Design review of a minibinder against Acinetobacter phenol hydroxylase

The target was phenol hydroxylase from Acinetobacter, in a sequence that may represent only one domain. Its binding site was a largely hydrophobic patch of strands and loops with a lysine nearby.

Target sequence: MPVVSYQSNYVGQVRDSQDQFNGHQLLFIEWLGHFSIASPIAVLVKPEMTFQNLIDQVLAASSFVNVDDWKNIDWSKVKWTHFKKSMIVELNSSLAQAGISHKSMLTFETPALTGI

Starting 80-residue minibinder: SDYYNKFFNEPSLILSAEQKEKFRNAIVEEIGDNFYMAGIIRDDDDPTKYYVLVYDKDTDELYVFVITDDGELLDIELLD

Structure prediction before any mutation:
């Protein structure tokens, strides 16, 4: 259970929403600077999923793979942002350990690539 | 329902910028411009009918907008 359960009205609302998602959380993911995919995508993930799992299982199954740059990503050089704050990502760390929660916006940036 | 599973288990449709702008305009008319349009699927039976996953950043609510290919809003469902 989340440690924020003492916020009764908000917690009740959130719990009902997560029951509809079968215990997963909603994550919005944006690949910055690639104009053909300017809108974020929405995915359902478990909080214990690692960033490596997110890349290999979720992003690799997304529309992002249709971008030519996808196959050239060096994930060790990717810049990650949670909402508007830069973050250091350990690929074997979980989303929850990085502070990612329900309805988070996660942005990644591939500065060595041209955006095509 | 089945289309909820399609939003989260399959890649969303990739549509032209013009088609997405029609959907965006229909959504703006209802909830303003502070949202993510985060997924689009087409109805299995009616090729003119689309389901658009929309997160309203002002209210923290998730909707499914039902919109035609010419931008007519048919329905809105609150998901959470």
């Amino acid at each position: 259970m989340p440690v924020v359960s003492y916020q009764s009205n908000y917690v009740g609302q959130v719990r009902d929403s997560q029951d509809q998602f079968n215990g997963h959380q909603l994550l919005f993911i944006e690949w910055l600077g690639h104009f053909s995919i300017a809108s974020p995508i929405a995915v359902l993930v478990k909080p214990e999923m690692t960033f490596q799992n997110l890349i290999d299982q979720v992003l690799a199954a997304s529309s992002f793979v249709n971008v030519d740059d996808w196959k050239n990503i060096d994930w060790s050089k990717v810049k990650w942002t949670h909402f508007k704050k830069s973050m250091i990502v350990e690929l074997n760390s979980s989303l929850a350990q990085a502070g990612i929660s329900h309805k988070s916006m996660l942005t990644f940036e591939t500065p060595a690539l041209t955006g095509i | 329902s089945d289309y909820y599973n399609k939003f989260f288990n399959e890649p969303s449709l990739i549509l032209s910028a013009e088609q997405k702008e029609k959907f965006r305009n229909a959504i703006v008319e209802e909830i303003g411009d502070n949202f993510y349009m985060a997924g689009i699927i087409r109805d299995d039976d009616d090729p003119t009918k689309y389901y658009v996953l929309v997160y309203d950043k002002d209210t923290d609510e998730l909707y499914v907008f039902v919109i035609t290919d010419d931008g007519e809003l048919l329905d809105i469902e609150l998901l959470d």

The target–binder complexes were modeled, and every binding outcome was predicted from those models rather than measured.

At the start, binder F8, in helix 1, rested against target L26, A42, V43 and L44. On binder strand 1, Y36 covered target F28, P40 and M105, while binder A38 touched target F28 and shared a backbone hydrogen bond with target A42. Binder Y55 lay against target F28 and K103, and binder L62 against target L26. Binder D60 and D80 formed salt bridges with target K103.

Each variant was made from the current lead, initially the starting design, and compared with it. Edits refer to binder positions and were carried forward only when predicted binding improved.

1. With F8I, M37L and A38Y, the design was expected to be a weaker binder. It could not be placed reliably on the target. Losing the ring against target L26 and L44, or crowding target F28 with a tyrosine, could have been responsible, but the effects were not separable.

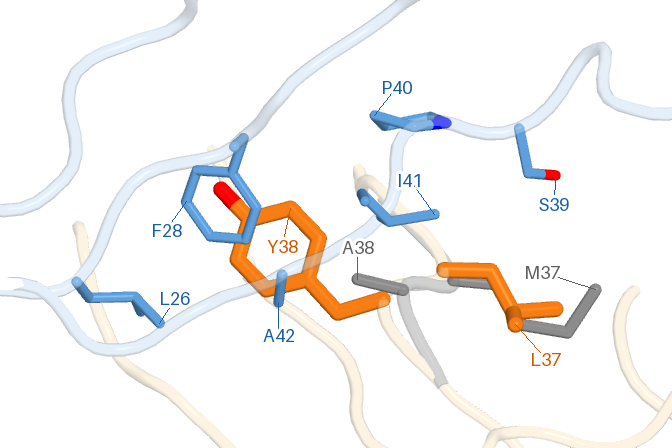
A38Y and M37L laid onto the earlier pose near target F28, P40 and A42, with old side chains gray, new ones orange and target residues blue. These views use one predicted model apiece and draw its polar contacts as dashes; a bond that most other predictions lack is treated as absent in the text.

2. E61Q, on strand 3, left expected binding about the same. The glutamate had only grazed target K103, and in a shifted pose the glutamine made no lasting contact, suggesting that this charge contributed little.

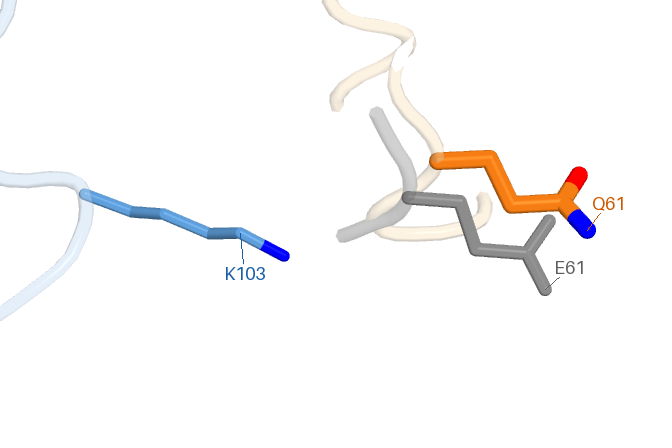
E61Q beside target K103.

3. Y36E was expected to give a weaker binder. No dependable pose emerged, but a charged carboxylate was probably a poor substitute for a ring against nonpolar target F28, P40 and M105.

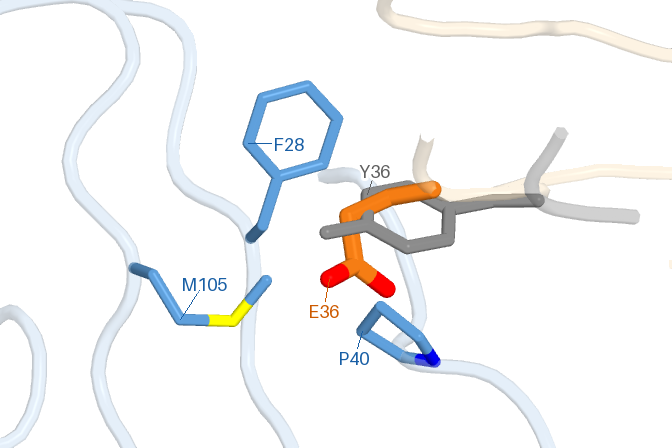
Y36E with target F28, P40 and M105.

4. The variant combining F8Y, Y36A and L62F was expected to be a weaker binder. Its position on the target was uncertain. The edits added a hydroxyl at the hydrophobic helix contact, removed a ring from target F28 and added bulk beside target L26, any of which might have hurt.

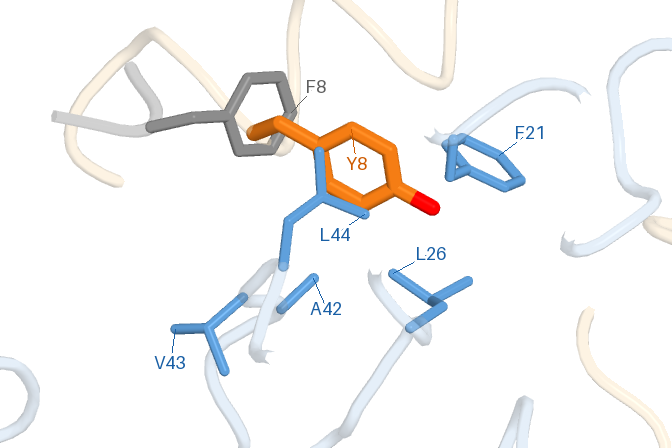
F8Y near target L26, A42, V43 and L44.

5. Y36W, A38E and L79T together were expected to make a weaker binder. The complex was not modeled with confidence. Binder L79, in a loop, had made no stable contact, so the larger ring or the new charge beside target F28 seemed the likelier cause.

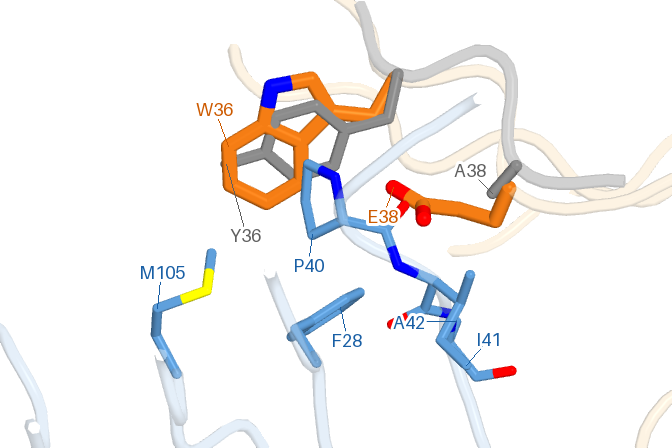
Y36W and A38E with target F28, P40, A42 and M105.

6. G39N was expected to give a much stronger binder, and this variant became the current lead. The strand 1 glycine had made no lasting contact, whereas asparagine lay against target A42 and hydrogen-bonded to its backbone. The pose shifted, with binder K20 gaining a hydrogen bond to target S39 and binder Y36 leaving target P40. A short amide suits an exposed backbone group, and it probably helped anchor the strand.

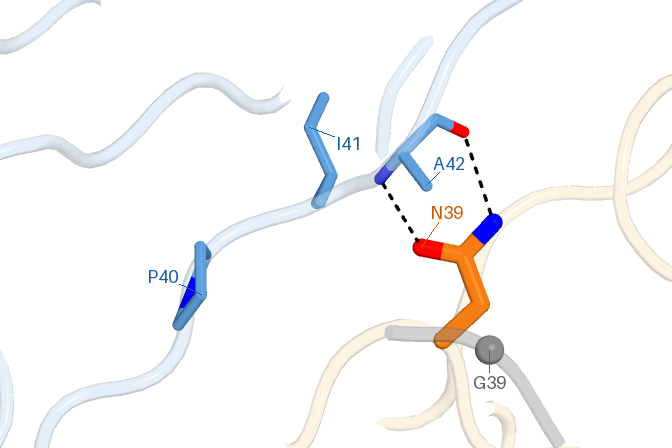
G39N beside target P40, I41 and A42.

7. A much weaker binder was expected from I14Q, K20E and L62M. In the current lead, binder loop residue I14 met target S63 and N66, binder K20 touched target I37 and bonded to target S39, and binder L62 met target L26. The charge reversal may have broken that bond, but the variant had no reliable pose and no edit was isolated.

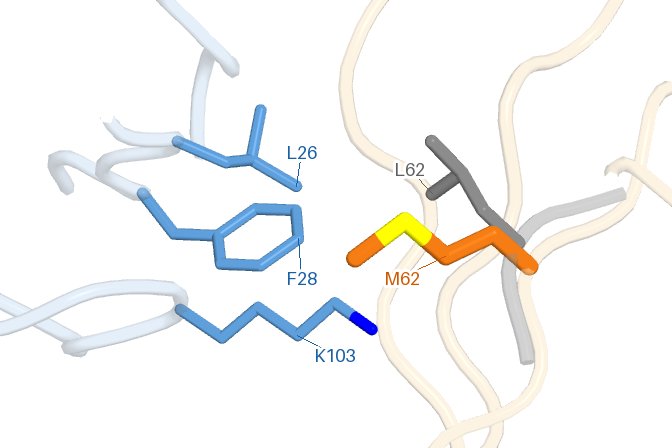
L62M laid onto the earlier pose, with target L26, F28 and K103.

8. With A17D, M37V and D60G, the design was expected to be a much weaker binder. Its placement was unresolved. Binder A17 and M37 had only brushed the target, while binder D60 had held target K103 through packing, a salt bridge and a backbone hydrogen bond. Losing the aspartate was a plausible but unproven cause.

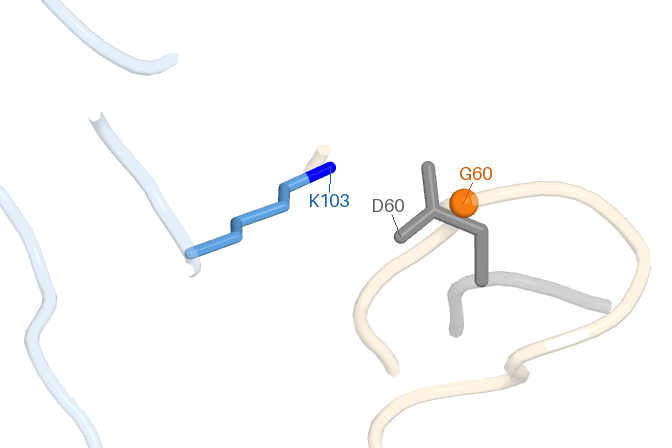
D60G beside target K103.

9. K20D, A38G and D60L were expected to produce a much weaker binder. No trustworthy pose was found. The edits removed the side chain that bonded to target S39, the methyl group against target F28 and a charge paired with target K103, so several losses may have added up.

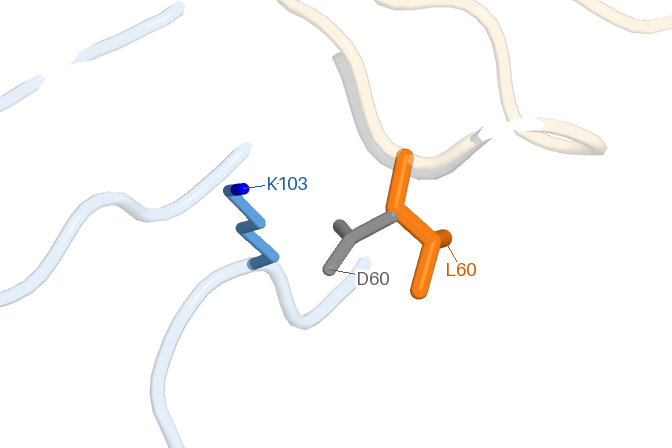
D60L laid onto the earlier pose beside target K103.

10. The Y36F variant was expected to be a weaker binder. Phenylalanine kept the contacts with target F28 and M105 and added target P40. However, the pose moved, and binder K20 lost its bond to target S39 and binder D60 its salt bridge to target K103. The tyrosine hydroxyl may have favored an orientation that suited those polar contacts.

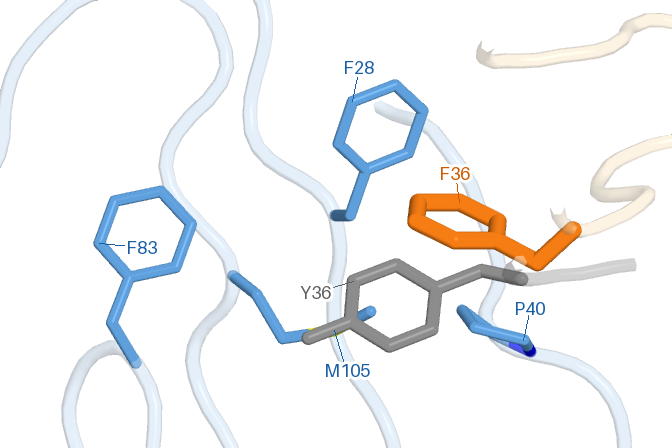
Y36F among target F28, P40, F83 and M105.

11. Combining I14N, F35Y and N39G was expected to give a much weaker binder. The model did not settle on a pose. Giving up the asparagine bond to target A42 fitted the result of variant 6, though binder I14 had also touched target S63 and N66. Binder F35 had made no consistent contact.

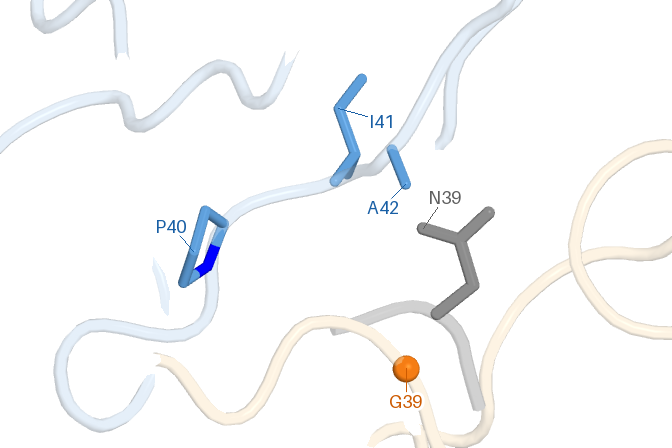
N39G with target P40, I41 and A42.

12. Y36Q was expected to make a much weaker binder. Glutamine touched target P40 and M105 but not target F28. In the altered pose, binder N39 gained contact with target I41, while binder K20 lost its bond to target S39. A flexible polar side chain apparently could not replace the ring against target F28.

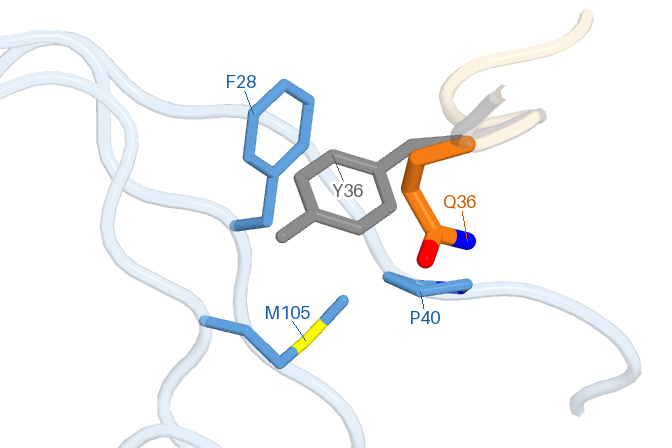
Y36Q near target F28, P40 and M105, with the old binder laid onto the new pose.

13. With A17V, in helix 2, the binder was expected to be about as strong as the current lead. Alanine had skimmed target S36 and I37, and valine settled against that isoleucine as the pose moved. The added contact brought no evident benefit, and the edit was dropped.

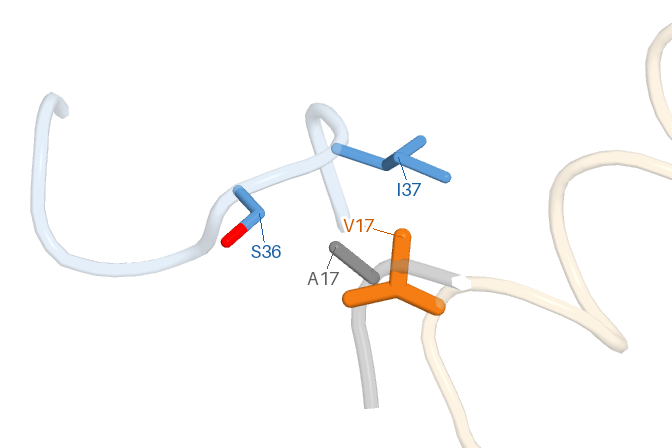
A17V beside target S36 and I37.

14. A weaker binder was expected from Y36V. Valine retained target F28 and M105 as partners and added target P40, so the contacts alone did not explain the result. Its smaller side chain may have covered the patch less fully.

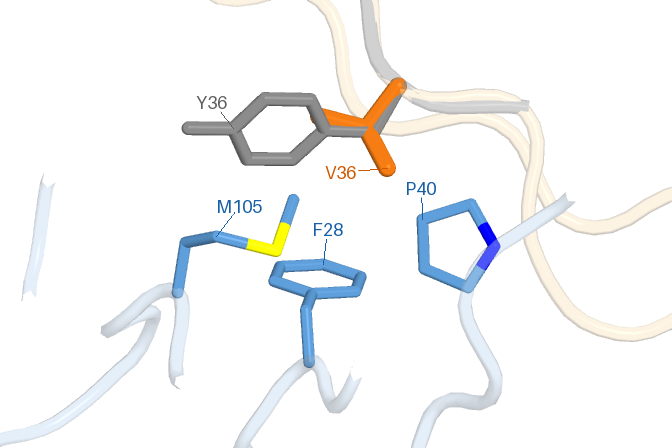
Y36V near target F28, P40 and M105, with the old binder laid onto the new pose.

15. The variant with Y36H, L53T and D60E was expected to be a much weaker binder. Histidine kept target M105 but lost target F28, threonine gave up a marginal contact with target A42, and glutamate scarcely reached target K103. Keeping the negative charge had not preserved that salt bridge, although no single edit could be blamed.

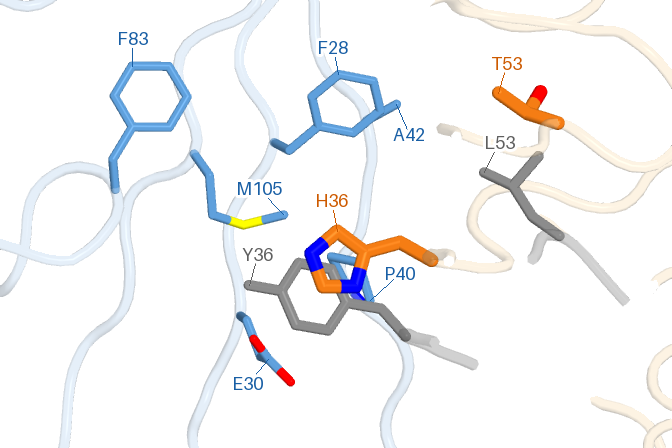
Y36H and L53T with target F28, P40, A42 and M105.

16. F8T was expected to yield a much weaker binder. No reliable complex was obtained. Small, polar threonine probably could not fill the space that phenylalanine had occupied against target L26, A42, V43 and L44, which pointed to binder F8 as an anchor.

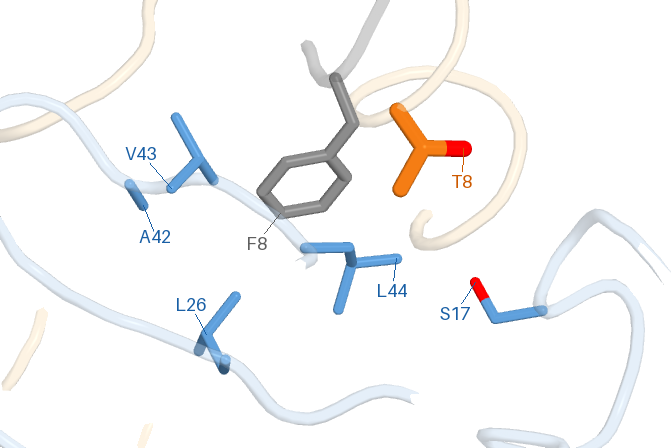
F8T near target L26, A42, V43 and L44.

17. With P11D, A17L and E21Q, the design was expected to be a weaker binder. The pose shifted, and faint contacts disappeared between binder position 11 and target A61 and S63, and between binder position 21 and target I37. The new leucine only brushed target F35. Such marginal changes offered no clear explanation.

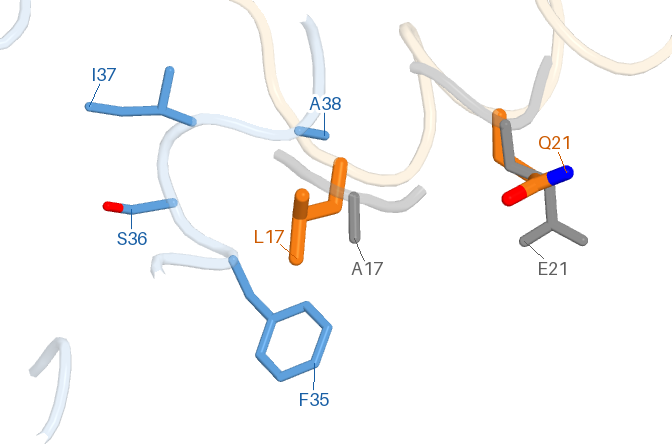
A17L and E21Q beside target F35, S36, I37 and A38.

18. F7A, Y36F and L62Y were expected to result in a much weaker binder. Its pose was uncertain. Y36F alone had cost less, suggesting a further penalty from placing tyrosine against target L26 or from removing binder F7, which had no stable target contact but may have supported the fold.

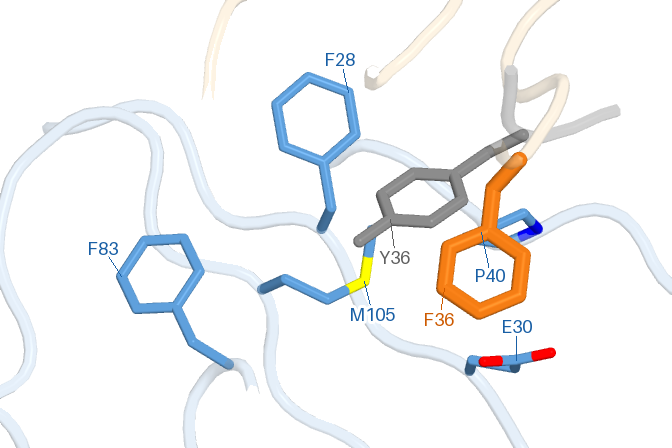
Y36F with target F28, E30, P40, F83 and M105.

19. I41V, Y55L and E61L were expected to make a stronger binder, and all three entered the current lead. On strand 2, binder L55 lay against target F28 and K103, as the tyrosine had. Binder positions 41 and 61 made no lasting contact before or after. Leucine may have fitted the ring and the lysine's nonpolar stem better, but the contacts did not explain the gain or single out an edit.

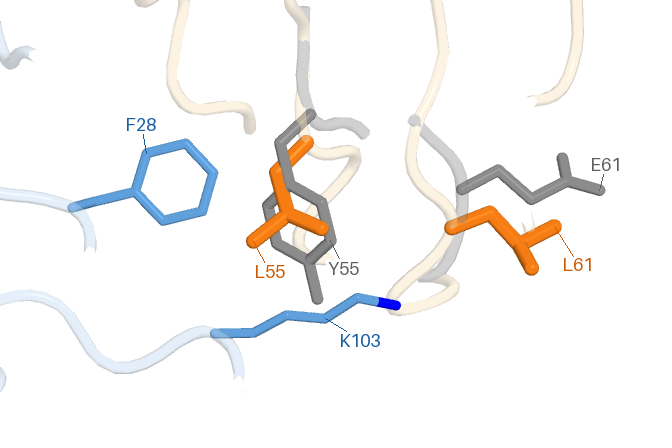
Y55L and E61L with target F28 and K103.

The best design overall was variant 19, which carried G39N, I41V, Y55L and E61L. It had a confidently modeled interface and was expected to be a much stronger binder than the starting design.

Final sequence: SDYYNKFFNEPSLILSAEQKEKFRNAIVEEIGDNFYMANIVRDDDDPTKYYVLVLDKDTDLLYVFVITDDGELLDIELLD

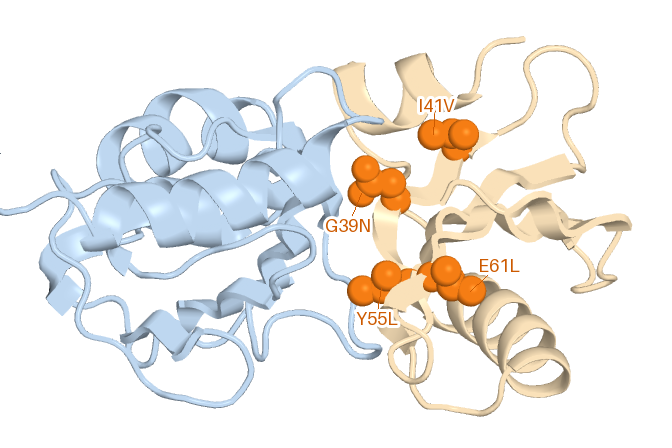
The final complex, with the target pale blue, the binder pale orange and side chains that differ from the start as orange spheres.

The predictions favored a binder that covered the target's hydrophobic strands and hydrogen-bonded to their backbone. Single edits gave the clearest support for a large hydrophobic side chain at binder position 8, here phenylalanine against target L26, A42, V43 and L44; tyrosine at binder position 36, against target F28 and M105; and asparagine at binder position 39, bonded to the backbone of target A42.

Combined edits gave less certain support for a small binder A38 against target F28, leucines at binder positions 55 and 62, binder K20 as a hydrogen bond donor to target S39, and binder D60 beside target K103. In the final model, that lysine kept its backbone hydrogen bond with binder D60, while its salt bridge was with binder D80, which was never edited.

The predictions argued against shrinking binder F8 to a polar residue or replacing binder Y36, even with phenylalanine. Variants that removed binder N39, made binder K20 acidic or altered binder D60 also fared poorly, and extra packing against target I37 brought no expected gain on its own.